A helical minibinder against a polyketide cyclase

The target is a polyketide cyclase from Rhizobiaceae, or possibly one domain of it: MTAKYQLQIVREFDVAAEKLFKVWTTPERYGEWFCPLPWKVTEARMDLRAGGSSMIVMEGPNGERFENPGIYLEVIPNKKLVFTDAYTSAWVPSEKPFMTGIIEFEDLGNGRSRYTATALHWSEEDMETHKQMGFEEGWGVVAGQMADIAKTF

We start from this 67-residue minibinder: RLEELIRELERLIRELEELIREFQSVVESNDVNKPELFFVKELFAKEFAHLFRDIKRVIKEIEEALQ

This is the structural model for those sequences.
Amino acid sequence: MTAKYQLQIVREFDVAAEKLFKVWTTPERYGEWFCPLPWKVTEARMDLRAGGSSMIVMEGPNGERFENPGIYLEVIPNKKLVFTDAYTSAWVPSEKPFMTGIIEFEDLGNGRSRYTATALHWSEEDMETHKQMGFEEGWGVVAGQMADIAKTF
Amino acid sequence: RLEELIRELERLIRELEELIREFQSVVESNDVNKPELFFVKELFAKEFAHLFRDIKRVIKEIEEALQ
């Protein structure tokens, strides 16, 4: 697959790939890693199958509220998640698509893993906005928090 | 038609002003170099991207209406 408008981070962690996948697929623990304090996850629901819907709601300390509905396009246990905000449920188009996310978990052996997180965009402008607003740093911070939680599984 | 487009642009500019105020409020309450700030900037990326796209669309439609 060759995508014109993508952003990506790659990290290696001293934790098994299946534990990283478990963090991404355990909705009741999203508040521990998905956003930094003082932001909160106030709702996390996911139907982990192709076409299954997801909803994650984040709220900030000053009453900010971000709803993130979407669907999964691909779920491969312990290896891959693909999700998009182009649909709010299968197959209801969203008003404001922004990206498709691809999360890949690779077993490196000896309790180590490679984590690749990719965001695909529909336009150069959206990709540049995402990049300028801190994609690499933000997704990197969240990946570190994810890995810390994964070590507790 | 031109009048409708100008009214829509004015509405979008007001939305942009409000989004900027909300963003500034969050940024000013946080240290620029802290991990929290990168997360906050990431959250606003989608909202800014959508609004910029709408503004560009309306400006293009106004340019076409003036030809």

The site on the target has a helical side, running from E125 through H130 and M133 to W139 and V142. Alongside lie the loop from F34 to W39, the strand residues M58, E64 and F66, and the loop from K96 to F98. The binder meets this surface mainly with its second helix. The structures we discuss are computed, and so is the direction of every change in binding, with no measurement to confirm it.

Each substitution is made in the binder and compared with the working design, the best one so far.

We begin with K56R, which is expected to enhance affinity. Binder K56 forms a salt bridge with target E125, whereas the arginine rests against E125 without that bridge. Its broad, positively charged end may suit this acidic patch, though the contacts alone do not explain the gain. K56R enters the working design.

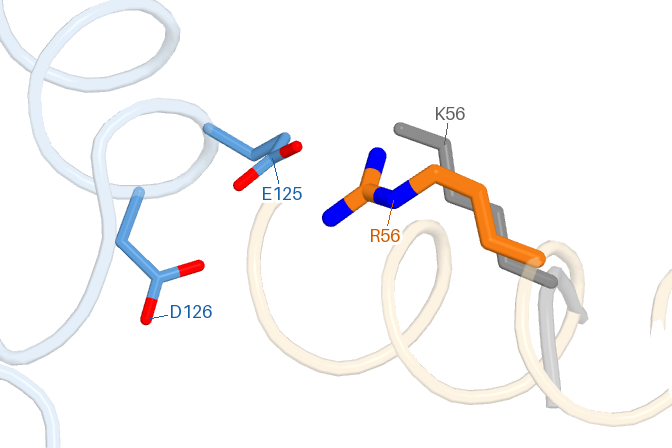
K56R near target E125 and D126, with the old side chain in gray, the new one in orange and target residues in blue. Each close-up shows one of several predicted models, with close polar atoms joined by dashes; the text counts only contacts that most of the models share.

With K41Y/A45V, predicted affinity is much lower, and the binder has no reliable placement. Both original residues touch target M133, and binder A45 also meets target H130. A branched valine or a bulky tyrosine may crowd this surface, but we cannot separate their effects.

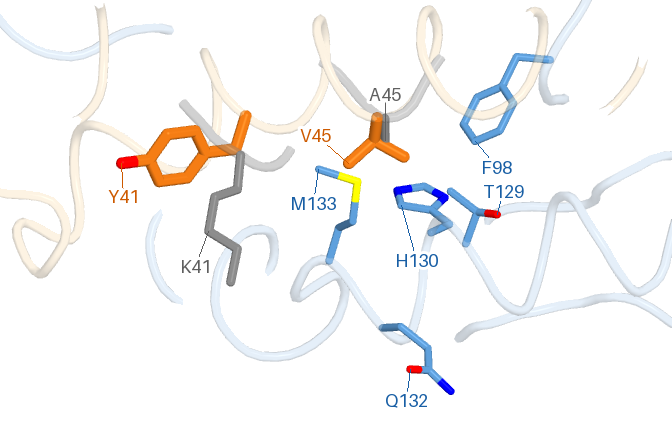
K41Y/A45V beside target T129, H130 and M133.

For F38W/K41H, predicted affinity is about the same. The tryptophan keeps the contact with target E137 and the histidine keeps the one with target M133, suggesting that both positions have some latitude. Binder P35 loses touch with target V141, and binder E42 with target G134. The working design stays as it is.

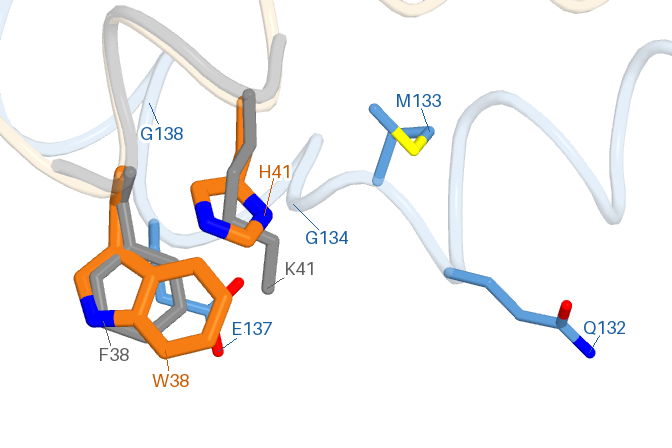
F38W/K41H with target M133, G134 and E137.

F38R/F48Q is expected to reduce affinity sharply. The phenylalanines being replaced lie against target E137 and M133, respectively, and no dependable pose emerges without them. Arginine might seem a natural partner for a glutamate, but the pair of substitutions removes much nonpolar surface, which may be the cost.

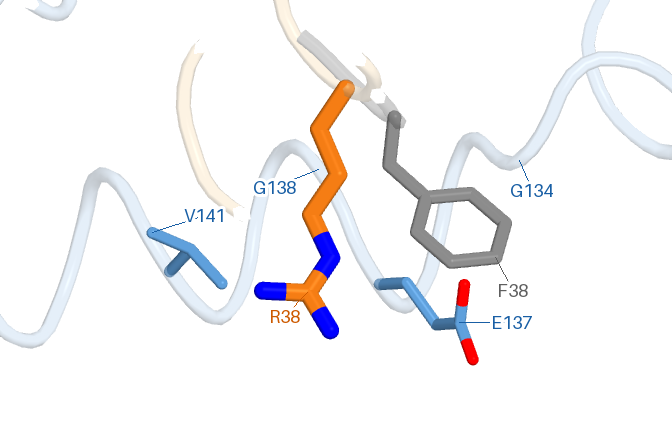
F38R near target G134, E137, G138 and V141.

H50Q leaves predicted affinity essentially unchanged. Binder H50 hydrogen-bonds to the backbone of target K96 and P97. Glutamine keeps only the bond to K96, while binder D54 gains a salt bridge with that lysine. These changes may offset one another, and we keep histidine.

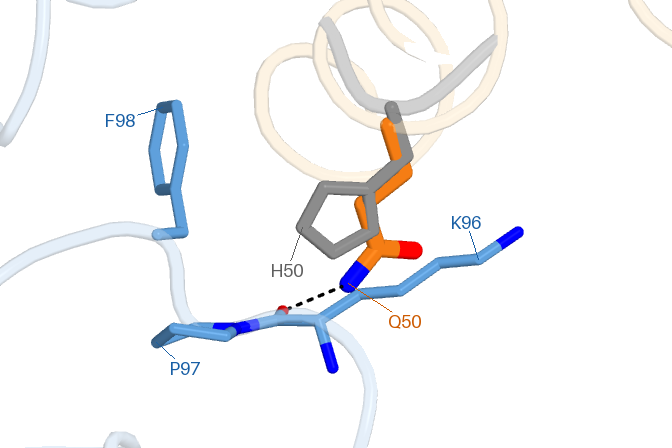
H50Q beside target K96, P97 and F98.

Next is F44V/A45N, with little change in predicted affinity. Valine still reaches target F66, and asparagine touches target M133 but loses the alanine's contact with target H130. The pose shifts, so that binder S25 hydrogen-bonds to target N62 and E64, while binder F23, F38 and F39 give up contacts with target M133, E137 and C35, respectively. This looks like an even trade, and we do not adopt it.

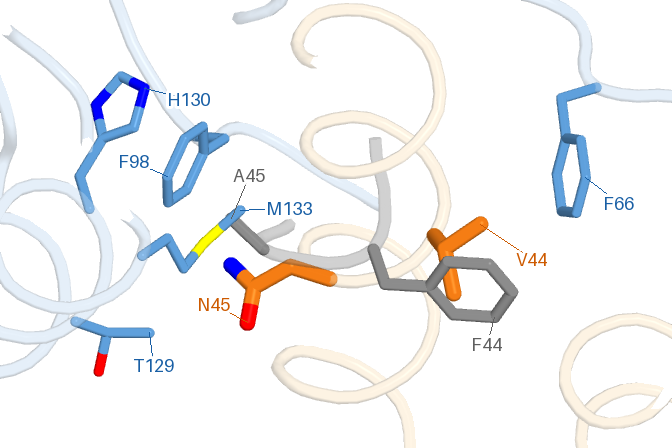
F44V/A45N with target F66, H130 and M133.

Predicted affinity is far lower for E36R/R53L, whose binding mode is uncertain. Binder E36 normally lies against target P36 and P38. Binder R53 forms a salt bridge with target D126 and a hydrogen bond to the backbone of target P97. Leucine can make neither, which is a plausible cause, although the charge reversal at binder position 36 may also matter.

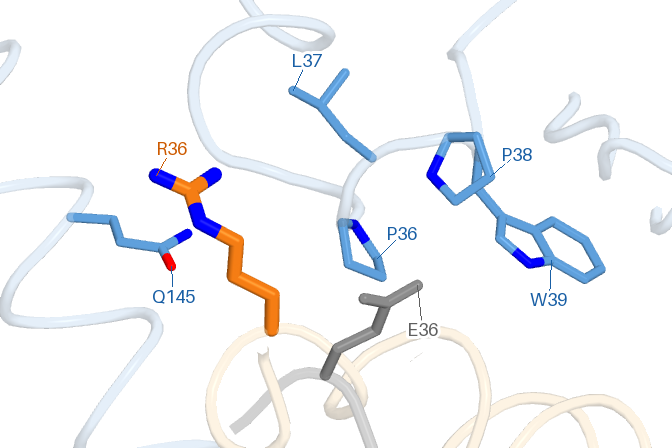
E36R beside the target loop from P36 to W39.

E42D/R53I is expected to reduce affinity greatly, again without a trustworthy pose. Binder E42 hydrogen-bonds to target H130 and W139, and aspartate, one carbon shorter, may not reach them. Isoleucine also removes the charge that pairs with target D126. Both designs lacking R53 fare badly, but each carries a second substitution.

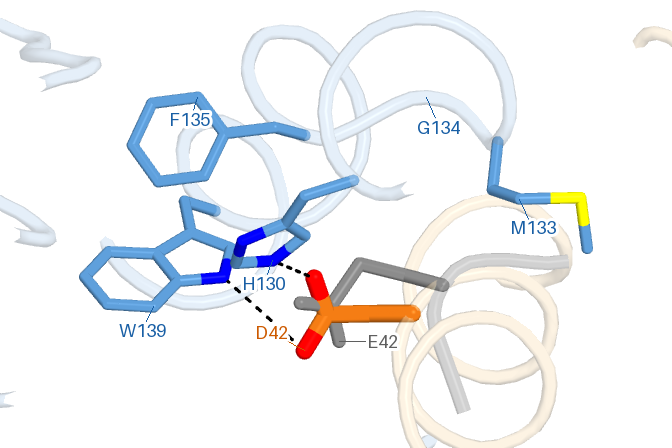
E42D with target H130, M133, G134 and W139.

When we make F52G/R56Q, predicted affinity is much lower and the complex cannot be placed with confidence. Binder F52 only grazes target T129, but glycine tends to destabilize a helix and may leave a gap within the binder. Glutamine, meanwhile, removes the positive charge beside target E125.

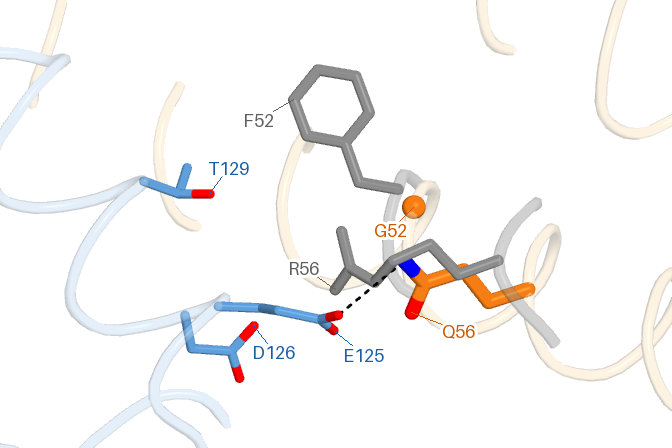
F52G/R56Q near target E125, D126 and T129.

F39Y on its own is expected to reduce affinity. Binder F39 nestles among target C35, P36, W39 and M58, a largely nonpolar pocket. Tyrosine adds just a hydroxyl, yet the pose becomes uncertain. The likely explanation is that the pocket lacks either the room or a partner for that polar group.

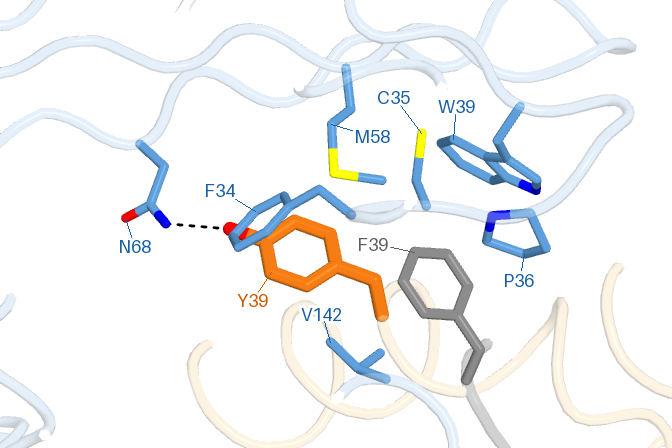
F39Y among target C35, P36, W39 and M58.

For R56Q alone, predicted affinity is lower. The arginine rests against target E125, while the shorter, neutral glutamine hardly reaches it, consistent with a preference here for a long, positive side chain. The loss is smaller than with F52G/R56Q, suggesting that the glycine adds a penalty of its own.

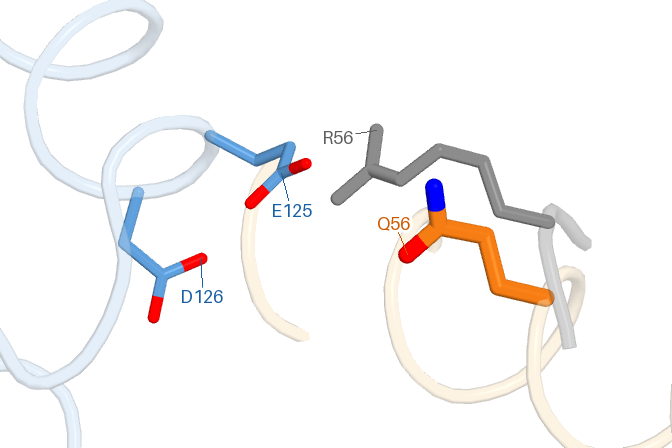
R56Q beside target E125 and D126.

L43F/F44L is expected to reduce affinity. Binder L43 contacts target W39, M58 and F66, but phenylalanine retains only F66. Leucine at binder position 44 leaves F66 and merely brushes target M133. Binder F38 moves from target E137 to G138, W139 and V142, while binder V26 and F39 lose target E64 and W39, respectively. The larger ring at position 43 may be changing how the helix sits.

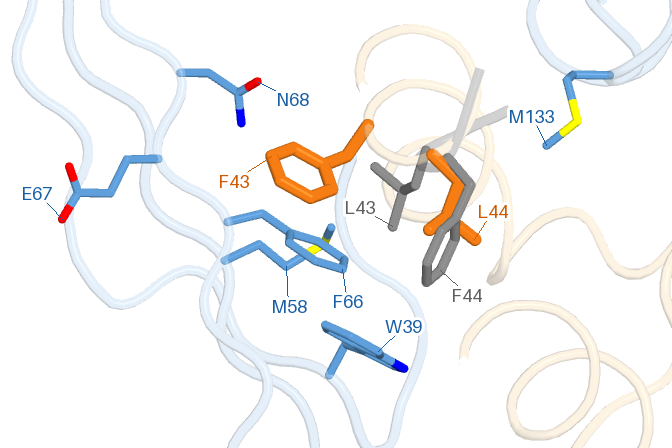
L43F/F44L with target W39, M58, F66 and M133.

A49G/F52L gives a much lower predicted affinity and no convincing placement. Binder A49 fits against target F98, D126 and T129, whereas binder F52 has only a glancing contact with T129. Glycine removes the methyl group and makes the helix more flexible, so it is the likelier cause, though this design does not isolate it.

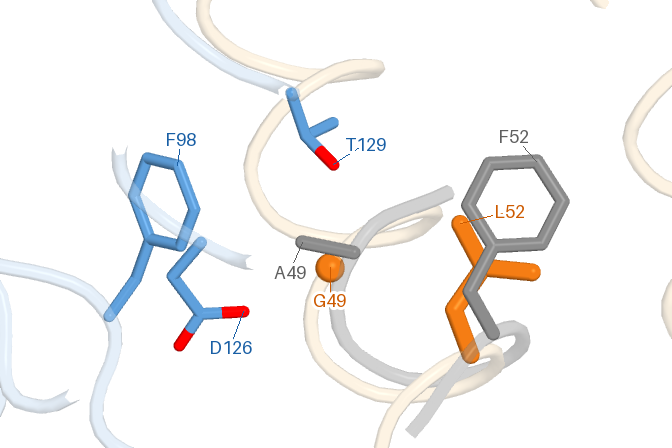
A49G/F52L against target F98, D126 and T129.

With F39L/F44L, predicted affinity is lower. Leucine at binder position 39 still touches target C35, P36 and W39 but no longer M58, and leucine at 44 keeps target F66. Binder V26 loses target E64, and binder E42 loses its backbone hydrogen bond with target M133 and its contact with G134. Leucine may underfill the pocket, although both substitutions could contribute.

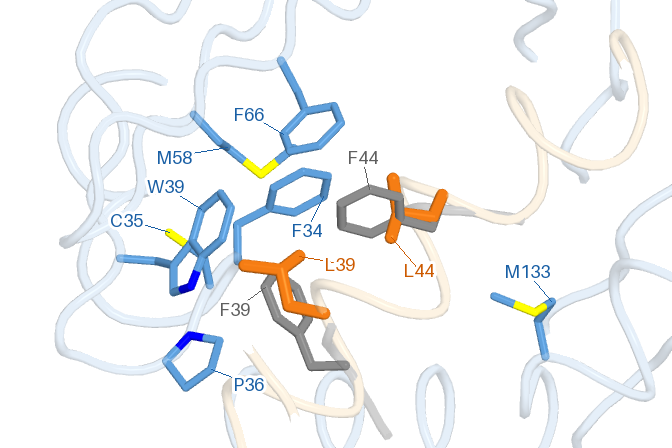
F39L/F44L with target C35, P36, W39, M58 and F66.

F38A/V40I is expected to enhance affinity. Alanine touches target E137 just as phenylalanine does, so the ring appears dispensable. Isoleucine keeps the valine's contact with target W39 and may cover that tryptophan better with its extra carbon. Both new residues also favor a helix more than the old ones. We cannot divide the credit, and both join the working design.

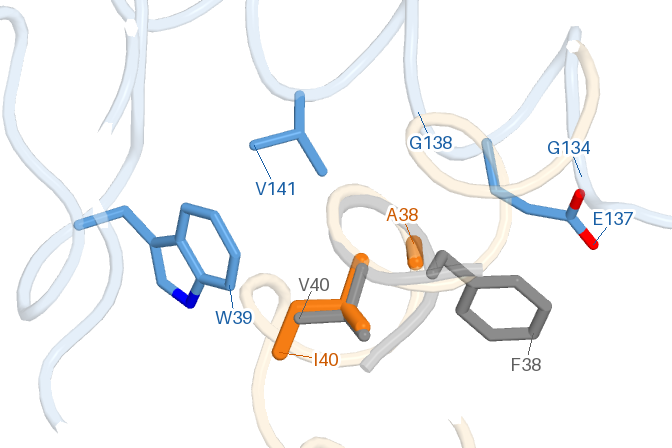
F38A/V40I with target W39 and E137.

For H50N/L51V, predicted affinity is higher. Asparagine stays against target K96 but lacks the histidine's hydrogen bond to its backbone, and binder position 51 has no lasting target contact before or after. Binder A45 gains target F98, while binder R53 loses its hydrogen bond to the backbone of target P97. These exchanges do not clearly explain the improvement. We carry both substitutions forward.

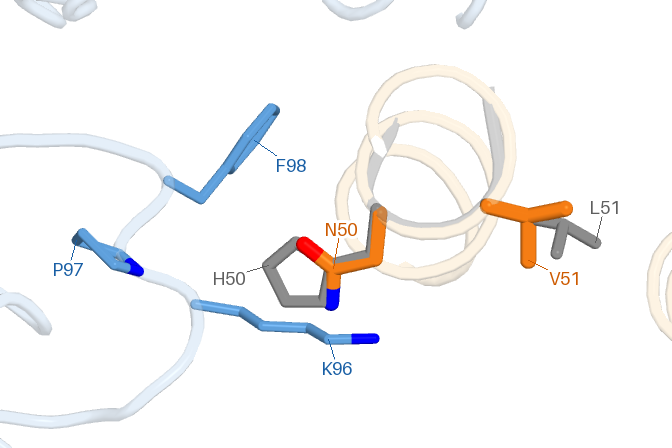
H50N/L51V near target K96, P97 and F98.

F44A/F52L is expected to reduce affinity. Alanine gives up target F66 and only skims M133, while leucine has a weaker contact with target T129 than phenylalanine now makes. On the binder's first helix, V26 loses target W39 and E64, and S29 loses its hydrogen bond to target N62. Alanine may be too small to support this side of the interface, though F52L could share the cost.

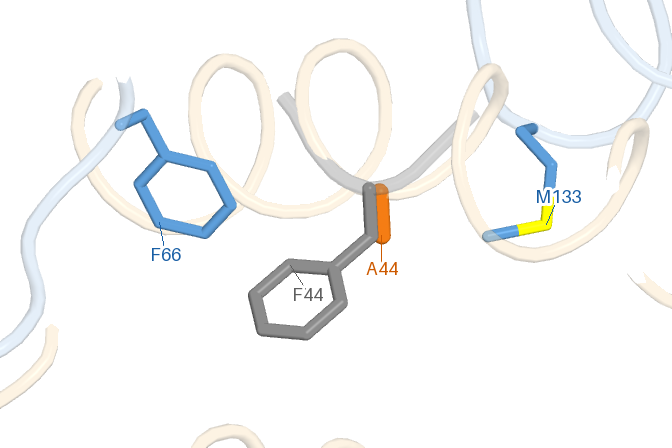
F44A near target F66 and M133.

With P35E/N50D, predicted affinity is higher. Glutamate keeps the proline's contact with target V141, and aspartate stays against target K96, where a negative charge should be welcome even without a direct salt bridge. Binder K46 trades its salt bridge with target D85 for a hydrogen bond to the backbone of target K96. Either substitution may be responsible, and the working design takes both.

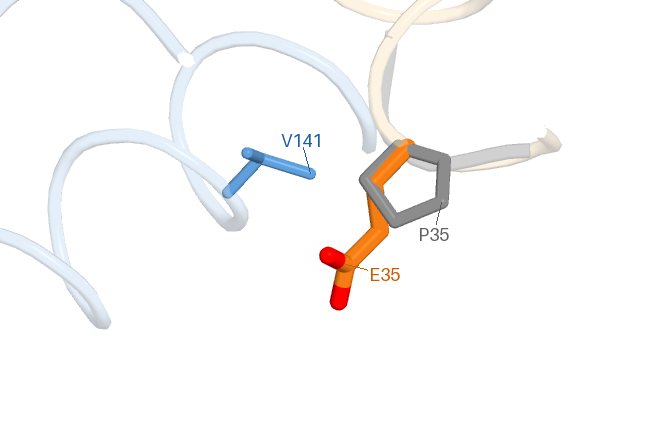
P35E beside target V141.

V58T makes no appreciable difference to predicted affinity. Neither valine nor the similarly shaped threonine has a persistent contact with the target, which fits a position outside the interface. We keep valine.

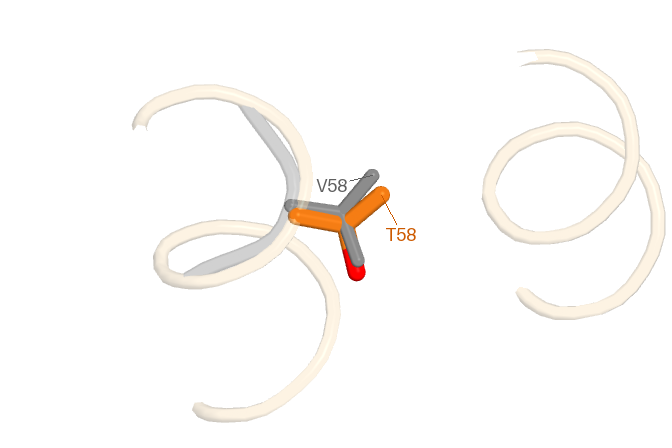
V58T, with no target residue close enough to be drawn.

The best design overall therefore carries P35E/F38A/V40I/H50D/L51V/K56R. Its predicted affinity is much higher than that of the starting design, and its interface is modelled with confidence. Here is its sequence: RLEELIRELERLIRELEELIREFQSVVESNDVNKEELAFIKELFAKEFADVFRDIRRVIKEIEEALQ

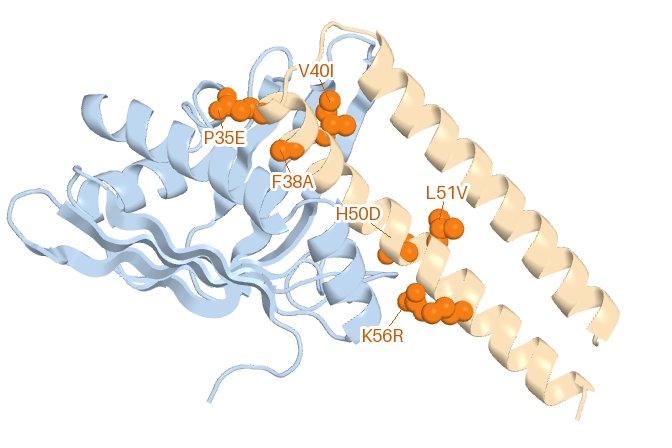
The final complex, with the target in pale blue, the binder in pale orange and the side chains that differ from the start as orange spheres.

So what does this target want from a binder? The predictions favor a nonpolar cluster against target W39, M58 and F66. Binder position 39 does best as phenylalanine, with L43 and I40 beside it. Position 44 seems to need enough side chain to reach target F66, although valine is tolerated in one shifted pose. Along the target's helical side, the favored design keeps A45 and A49 small, places F48 against target M133 and F52 against target T129, and uses E42 to hydrogen-bond with target H130 and W139. Binder position 38 needs no large ring.

Around this core, the predictions favor complementary charges. Binder R53 and R56 both form salt bridges with target D126 in the final model, with R56 also touching target E125. Binder D50 lies against target K96, and binder D54 forms a salt bridge with it.

The clearest substitutions to avoid, on these predictions, are tyrosine at binder position 39 and glutamine at 56, since each is tested alone. Glycine at 49 or 52, a shortened side chain at 42, a nonpolar one at 53, a ring at 43 and a polar residue at 48 also look unfavorable, as does K41Y/A45V, but that evidence comes only from paired substitutions.